How does a binder grip a surface where greasy and charged side chains sit side by side? This largely helical site on bacterial 2-C-methyl-D-erythritol 2,4-cyclodiphosphate synthase mixes leucine, alanine and aromatic rings with amides, acids and lysines, which need new partners if they lose their water. Our binder is a 121-residue nanobody. Every structure and every effect on binding here is computed, not measured.

The target sequence: MFRIGQSSDIHQLIQGRKLILGGVEIDHERGLLGHSDADALLHAIAESILGALALGDLGKHFPDTAKEYKNMNSLWMLQEVYKMMDKQGYKINNLDALIMIERPKMAPHIAKMRENVAAALHCDIDQVSIKATRGEKMGFVGREEGVLAQCIVLLIKK

The starting nanobody: QVQLVETGGGLVQPGGSLRLSCTASGYTDKHDAYNWVRQAPGKGLEWLSGIMRLATMTYYVDSVKGRFTISRDNAKNTLYLQMNSLQPDDTAVYFCARGKFIGPGGEMDYWGQGTQVTVSS

Here is the predicted structure of the unmutated complex.
């Protein structure tokens, strides 16, 4: 039995924040605005898994008002989502994620992002596809106003 | 079989530093997670920090953030905890533990025997 999920997540780029995507800190003059580390890629992956399980969204499970989740880094949150998936008797079949960001280039960082995600989800790296594309100077991505992350996940019954 | 051996504990004055080591032997898995946990006299276990075997990201409990640094040397199969600005309430037995997850609330599959850290004048 298979279950499909998807999510998209958008974060604004601003000065004074670190740019963290897929658990990798990337050297850049701007970073992502949000609660905690604002890792849009990990949020999209985690929420796609919750969607596949019909468990709602991240806000339901990791409210920023709960003390134990305050300052929770997104990779730790992804581990917790893995635990929910595992408890329901599912595992990762594969996932395909996209980062839409104008600058900087993502290519040098993709392998490490895939390693981090595969580790958190207890799967093999060839089950985790992460790609990046630019806005081509158009729209909020192309004008470097923000980053869009997307993920589609397929779960398989253990 | 998997074994974890902690070293580097001892007596140190307030404000001092220690570096703990945890040498792992036996089978490894790419999804292994290593954690440092401590137990103060008369208290329960407190998770401090963790790192995945193959991931770059580290995580810390708030009370040690900025003072403690977890790291690994995969070639030596050794996990480290650099502890700076030590205070008397850091006195505890420090354990290295391995399981599937970083953080509190996960079951650890393997534990070292612990190393005593005492912070006192």
């Amino acid at each position: 039995m298979f279950r499909i999920g998807q999510s998209s997540d958008i974060h604004q780029l601003i000065q004074g924040r670190k740019l963290i995507l897929g658990g990798v800190e990337i050297d850049h003059e701007r970073g992502l605005l949000g609660h905690s580390d604002a890792d849009a890629l990990l949020h999209a992956i985690a929420e796609s898994i919750l969607g596949a399980l019909a468990l709602g969204d991240l806000g339901k499970h990791f409210p920023d008002t709960a003390k134990e989740y305050k300052n929770m880094n997104s990779l730790w949150m992804l581990q917790e989502v893995y635990k929910m998936m595992d408890k329901q008797g599912y595992k990762i079949n594969n996932l395909d994620a996209l980062i839409m960001i104008e600058r900087p280039k993502m290519a040098p960082h993709i392998a490490k992002m895939r390693e981090n995600v595969a580790a958190a989800l207890h799967c093999d790296i060839d089950q985790v596809s992460i790609k990046a594309t630019r806005g081509e100077k158009m729209g909020f991505v192309g004008r470097e106003e923000g980053v869009l992350a997307q993920c589609i996940v397929l779960l398989i019954k253990k | 079989q998997v074994q974890l051996v902690e070293t580097g504990g001892g007596l140190v004055q307030p404000g001092g530093s220690l570096r703990l080591s945890c040498t792992a032997s036996g089978y490894t898995d790419k999804h292994d997670a290593y954690n440092w946990v401590r137990q103060a006299p008369g208290k329960g276990l407190e998770w401090l920090s963790g790192i995945m075997r193959l991931a770059t990201m580290t995580y810390y409990v708030d009370s040690v953030k900025g003072r403690f640094t977890i790291s690994r040397d995969n070639a030596k199969n050794t996990l480290y905890l650099q502890m700076n600005s030590l205070q008397p309430d850091d006195t505890a037995v420090y354990f290295c533990a391995r399981g599937k997850f970083i953080g509190p609330g996960g079951e650890m599959d393997y534990w070292g025997q612990g190393t005593q850290v005492t912070v006192s004048s």

Numbering runs sequentially along each chain, not by an antibody scheme. Each round alters the best design so far, which we call the parent.

## Round 1: I102P and P104L

In the binder's CDR3, Ile102 makes a backbone hydrogen bond to target Gln79, and Pro104 rests on target Trp76. If we introduce I102P and P104L, should we expect improvement?

No, expect a steep decline. The variant finds no reliable placement. Proline lacks a backbone NH and restricts the chain, so moving it probably distorts the loop, though either change could be responsible.

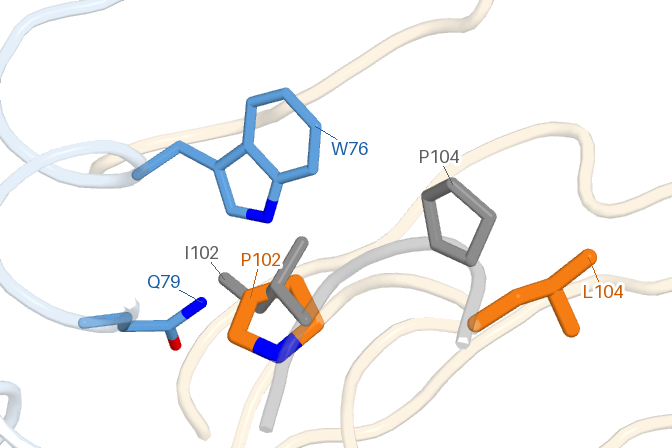
I102P and P104L laid onto the parent's pose near target Trp76 and Gln79, with old side chains gray, new ones orange and target residues blue. These views use one predicted model apiece and draw its polar contacts as dashes; only those that persist from model to model count as bonds in the text.

## Round 2: H31Q

His31, in CDR1, lies against target His122 and Cys123. Is H31Q affinity-enhancing, affinity-reducing or neutral?

It is predicted to reduce affinity, and the binding pose becomes uncertain. Glutamine can still form hydrogen bonds, which suggests that the ring's shape matters.

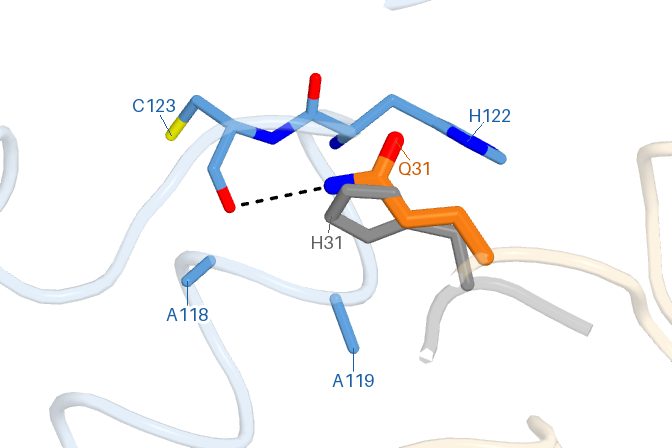
H31Q beside target Ala118, Ala119, His122 and Cys123.

## Round 3: H31E

Does H31E, which puts an acid in place of that same ring against target His122 and Cys123, make the binder stickier?

No, it is modelled as less sticky, with no dependable pose. Since neutral glutamine also falls short, charge is unlikely to be the whole explanation.

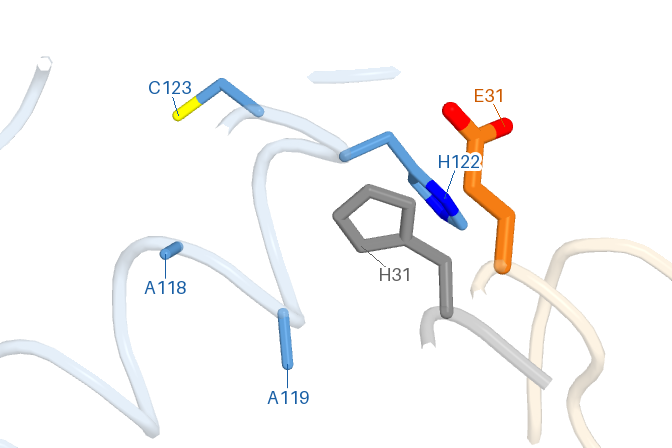
H31E beside target Ala118, Ala119, His122 and Cys123.

## Round 4: K30Y

Next door in CDR1, Lys30 forms a salt bridge with target Asp124. Does K30Y favour or disfavour binding?

It is predicted to disfavour binding. No clear docking emerges, plausibly because tyrosine offers the aspartate no positive charge.

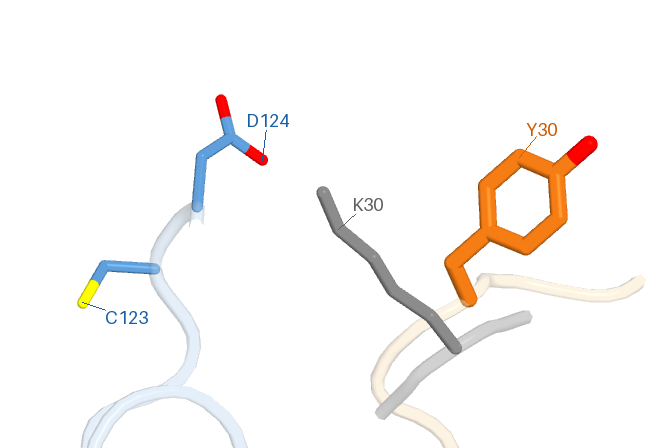
K30Y near target Cys123 and Asp124.

## Round 5: H31Y and I102T

The binder's His31 meets target His122 and Cys123, while its Ile102 makes the backbone bond to target Gln79. Does a variant with H31Y and I102T lose affinity?

Yes, predicted affinity drops, and the new contacts cannot be trusted. A bulkier ring at 31 or a less greasy residue at 102 could each be the cause.

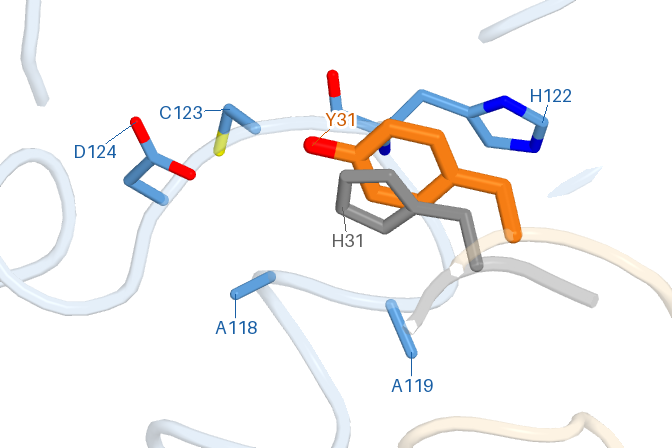
H31Y near target Ala119, His122, Cys123 and Asp124.

## Round 6: F101V and I102L

In CDR3, Phe101 nestles among target Gln79, Tyr82, Lys83 and His122, beside Ile102 and its bond to Gln79. What do F101V and I102L do to complex formation?

It is predicted to be disfavoured, with no settled pose. Valine probably cannot fill the ring's space, although the leucine may contribute too.

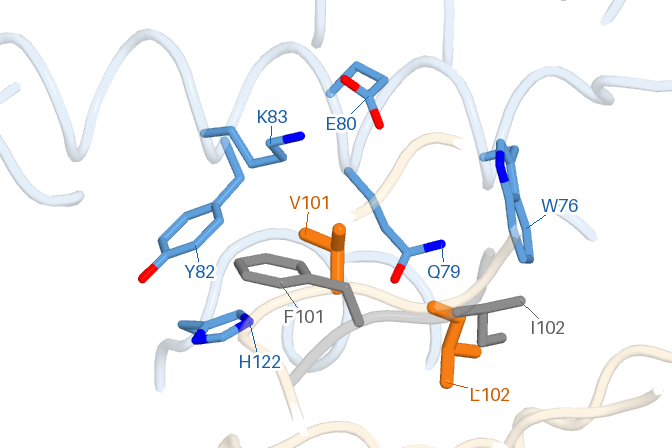
F101V and I102L among target Trp76, Gln79, Tyr82, Lys83 and His122.

## Round 7: H31V and M52L

Met52, in CDR2, leans on target Ala119, and His31 on target His122 and Cys123. Should we expect H31V with M52L to improve the binder?

No, expect a decline. The complex is poorly defined. Both replacements are branched and may fit less well, but we cannot separate their effects.

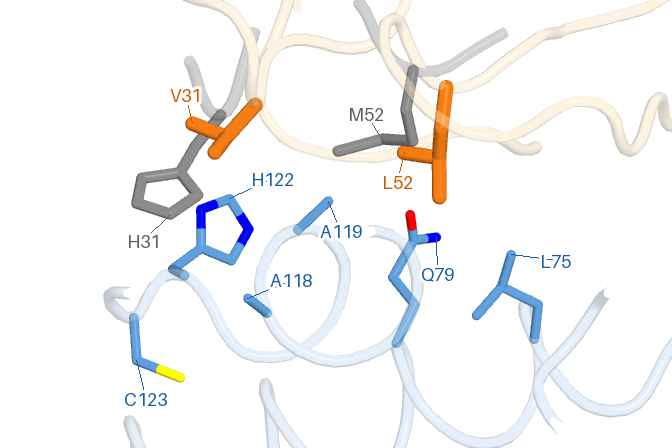
H31V and M52L near target Leu75, Ala119, His122 and Cys123.

## Round 8: H31M

H31M offers target His122 and Cys123 a flexible, nonpolar chain instead of the histidine ring. How would you categorise it?

It is computed to be affinity-reducing, again without a reliable pose. Greasiness apparently replaces histidine no better than an amide or an acid does.

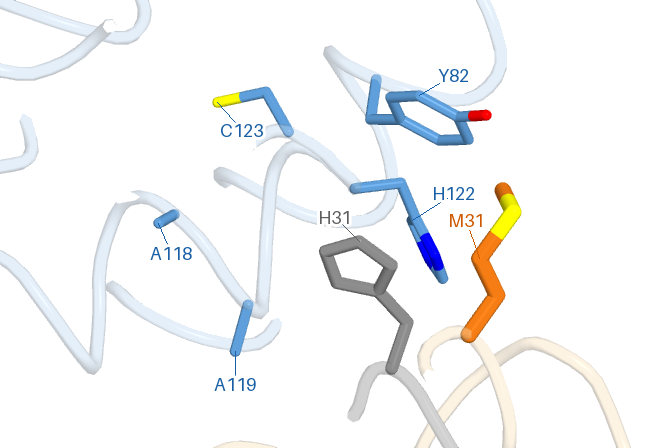
H31M near target Tyr82, Ala119, His122 and Cys123.

## Round 9: Y59T and G103I

Tyr59 in CDR2 lies against target Asn73 and Trp76, and Gly103 in CDR3 grazes that tryptophan. Do Y59T and G103I make the binder stickier?

No, the prediction is less sticky, and the placement is uncertain. Lost ring packing may matter, or isoleucine may hinder a turn that glycine allows.

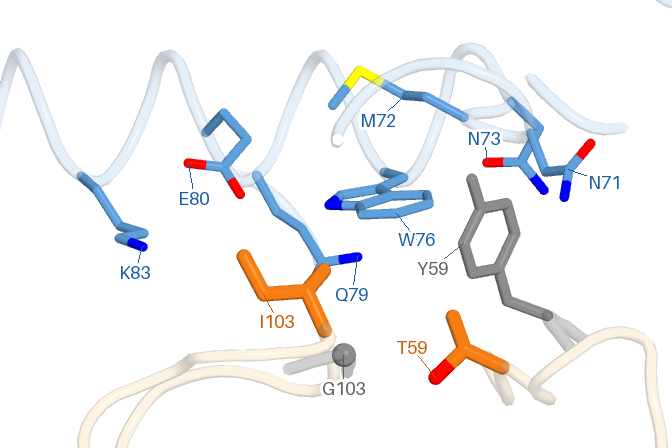
Y59T and G103I near target Asn73, Trp76, Gln79 and Glu80.

## Round 10: L54N

Leu54, in CDR2, only brushes target Glu115. Does L54N favour or disfavour binding?

It is predicted to do neither, so the starting design remains the parent. Asn54 has no consistent partner, and the binder's Phe101 leaves target His122. The leucine seems to contribute little.

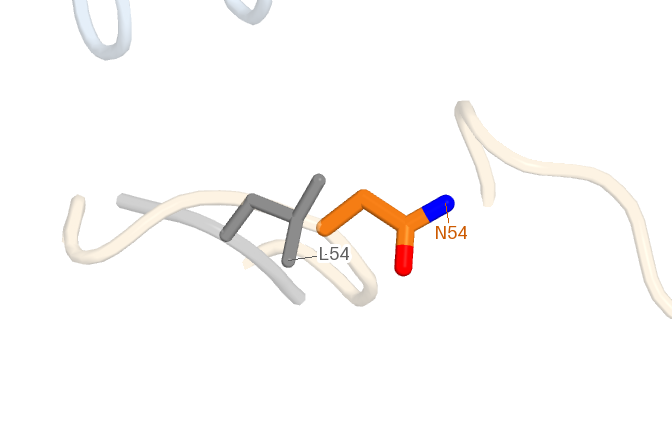
L54N, with no target residue close enough to be drawn.

## Round 11: L54S

Now L54S shortens that same leucine at the edge of target Glu115. Does this variant lose affinity?

No, it gains predicted affinity and becomes the parent. Ser54 only skims target Glu115 and Ala119. Elsewhere, the binder's Lys100 gains a hydrogen bond to target Tyr82, while His31 and Phe101 stop packing against target Cys123 and His122, respectively. Serine's own contacts do not explain the gain; perhaps being smaller than leucine or asparagine lets the binder settle differently.

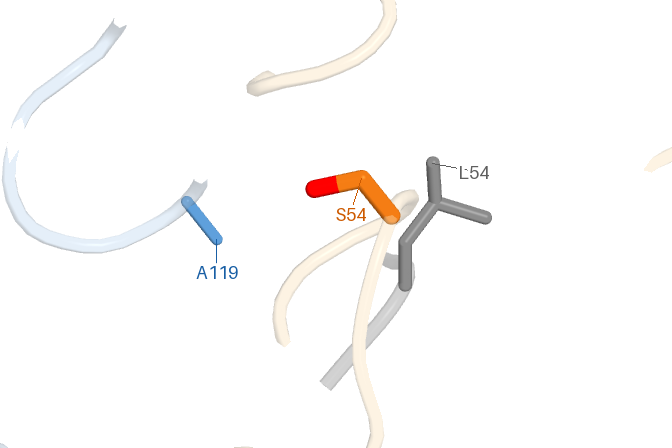
L54S beside target Ala119.

## Round 12: H31D

In this parent, His31 touches target Ala119 and His122 and hydrogen-bonds to the backbone of Cys123. What do you predict for complex formation with H31D?

It is predicted to be disfavoured. Asp31 hardly reaches His122, and the binder loses both the Lys30 salt bridge to Asp124 and the Lys100 bond to Tyr82. Histidine may therefore help hold its neighbours in place.

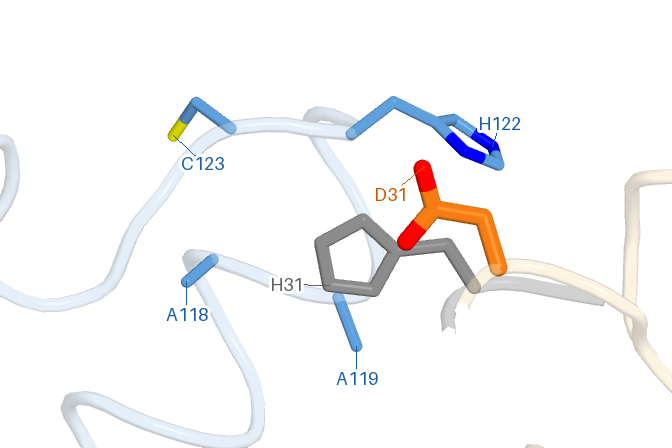
H31D beside target Ala118, Ala119, His122 and Cys123.

## Round 13: M52F and M57F

Two CDR2 methionines meet nonpolar target residues: Met52 touches Ala119, and Met57 touches Leu75. If we introduce M52F and M57F, should we expect improvement?

Yes, a large improvement is expected, and this becomes the parent. Phe52 covers target Leu75, Ala119 and Ala120, while Phe57 reaches target Gly22, Gly23, Leu42, Leu75 and Asn116. The binder's Ala55 and Thr56 now engage Asn116 and its Ile102 meets Leu75, although Pro104 leaves Trp76. Broad, rigid rings probably fill this patch better than flexible chains, with the credit belonging to the pair.

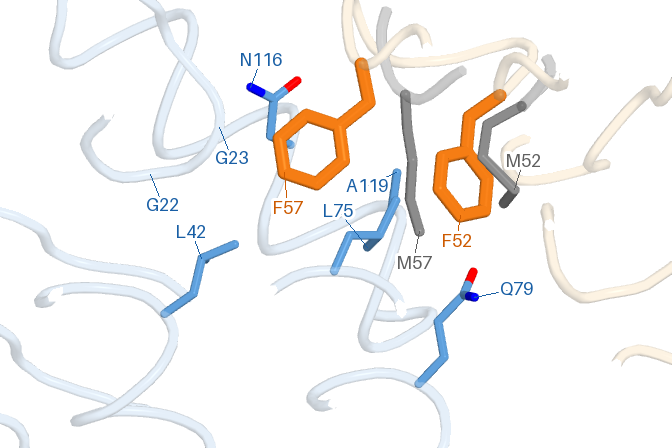
M52F and M57F among target Gly22, Gly23, Leu42, Leu75, Asn116 and Ala119.

## Round 14: A55K and F101D

Ala55 in CDR2 sits against target Asn116, and Phe101 against target Gln79, Tyr82 and Lys83. Is A55K with F101D enhancing, reducing or neutral?

It is predicted to reduce affinity sharply, leaving no credible pose. Aspartate might seem a match for Lys83, but it likely sacrifices ring packing and is costly to bury. The new lysine may also crowd Asn116.

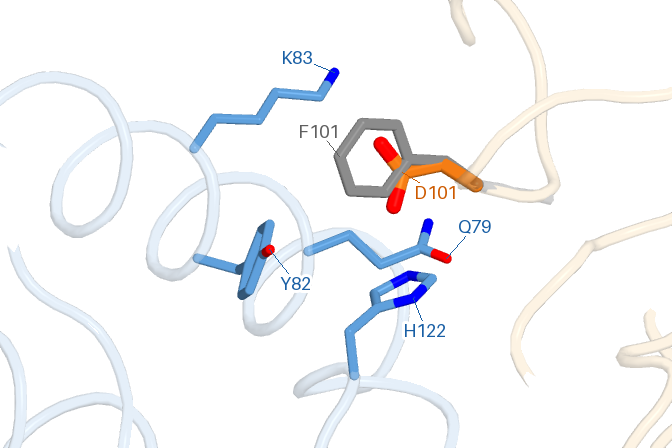
F101D laid onto the parent's pose near target Gln79, Tyr82, Lys83 and His122.

## Round 15: F52Y and F101W

Phe52 covers target Leu75, Ala119 and Ala120, and Phe101 lies on target Gln79, Tyr82 and Lys83. Do the larger aromatics of F52Y and F101W make the binder stickier?

No, it is modelled as far less sticky. Trp101 keeps the same partners, while Tyr52 hydrogen-bonds to Gln79 and retains only Ala119 for packing. The binder's Trp47 and Pro104 pick up target Trp76, but Ala55 and Thr56 release target Asn116, and Phe57 leaves target Gly22. The added hydroxyl or the larger ring may shift CDR2 out of its seat.

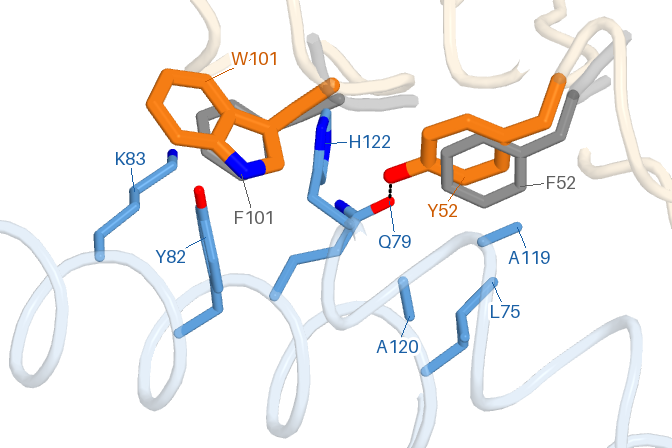
F52Y and F101W among target Leu75, Gln79, Tyr82, Lys83 and Ala119.

## Round 16: S54T and F57Y

Ser54 skims target Glu115 and Ala119, while Phe57 contacts target Gly22, Gly23, Leu42, Leu75 and Asn116. Do S54T and F57Y favour or disfavour binding?

Neither, by prediction, so the parent stays. Thr54 behaves much like serine. Tyr57 gives up Gly22 and Leu42 but gains a hydrogen bond to target Asn73 and a backbone bond to Asn116. These and other exchanges across the interface appear to cancel.

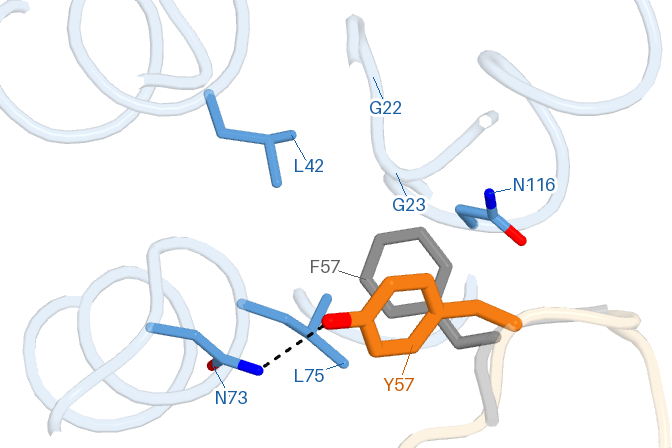
F57Y among target Gly22, Gly23, Leu42, Asn73, Leu75 and Asn116.

## Round 17: Y59D and G106Q

Tyr59 now rests on target Asn73 and Leu75, and Gly106 in CDR3 just reaches target Lys83. Does the variant with Y59D and G106Q lose affinity?

No, predicted affinity rises greatly, giving us a new parent. Asp59 hydrogen-bonds to Asn73, and Gln106 to target Glu80 and Lys83. The binder's Ala55 gains target Glu115, though Phe52 loses Leu75 and Ala120, and Thr56 its bond to Asn116. Giving polar target groups their own partners probably outweighs those losses, but neither change is tested alone.

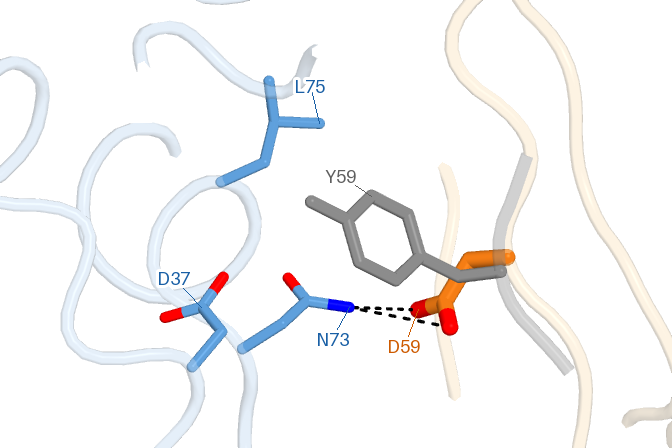
Y59D near target Asp37, Asn73 and Leu75.

## Round 18: H31Y and K100Y

His31 touches target Ala118, Ala119 and His122 and bonds to the Cys123 backbone. Lys100, in CDR3, packs against and hydrogen-bonds with target Tyr82 and His122. What do H31Y and K100Y do to complex formation?

It is predicted to be disfavoured, and the parent stands. Both tyrosines contact His122, but the hydrogen bonds to Cys123 and Tyr82 disappear, as does packing from position 31 onto the alanines. Contacts regained by the binder's Phe52 and Phe101 apparently do not compensate.

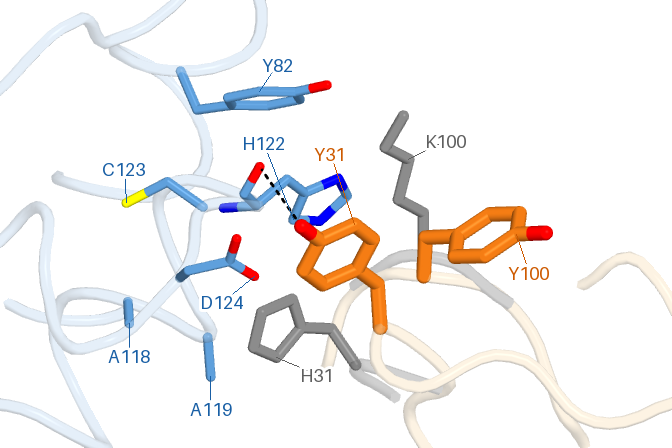
H31Y and K100Y near target Tyr82, Ala118, Ala119, His122 and Cys123.

## What does this target want?

The best design comes from round 17 and carries M52F, L54S, M57F, Y59D and G106Q. It is predicted to bind far better than the start, with a confidently modelled interface.

Its sequence: QVQLVETGGGLVQPGGSLRLSCTASGYTDKHDAYNWVRQAPGKGLEWLSGIFRSATFTDYVDSVKGRFTISRDNAKNTLYLQMNSLQPDDTAVYFCARGKFIGPGQEMDYWGQGTQVTVSS

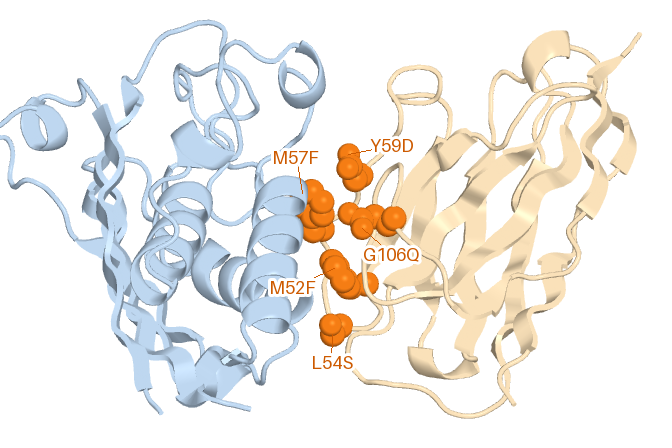
The whole final complex, with the target pale blue, the binder pale orange and side chains that differ from the start as orange spheres.

Around target Tyr82 and His122 to Asp124, the predictions favour keeping the binder's Lys30 for its salt bridge, and His31 and Lys100 for combined packing and hydrogen bonding. They also favour Phe101 against target Gln79, Tyr82 and Lys83, with Ile102 holding its backbone bond to Gln79.

In CDR2, they favour phenylalanines at 52 and 57 over the target's nonpolar patch around Leu75 and Ala119, and a small residue such as serine at 54. Tyrosine at 57 with threonine at 54 is tolerated. For the target's polar Asn73, Glu80 and Lys83, they favour Asp59 and Gln106 together.

What should we avoid? The clearest warnings are against replacing His31 or removing the charge at 30, since single changes there lower predicted binding. Moving the CDR3 proline, replacing Phe101 or adding a hydroxyl to Phe52 also looks costly, though that evidence comes only from paired changes.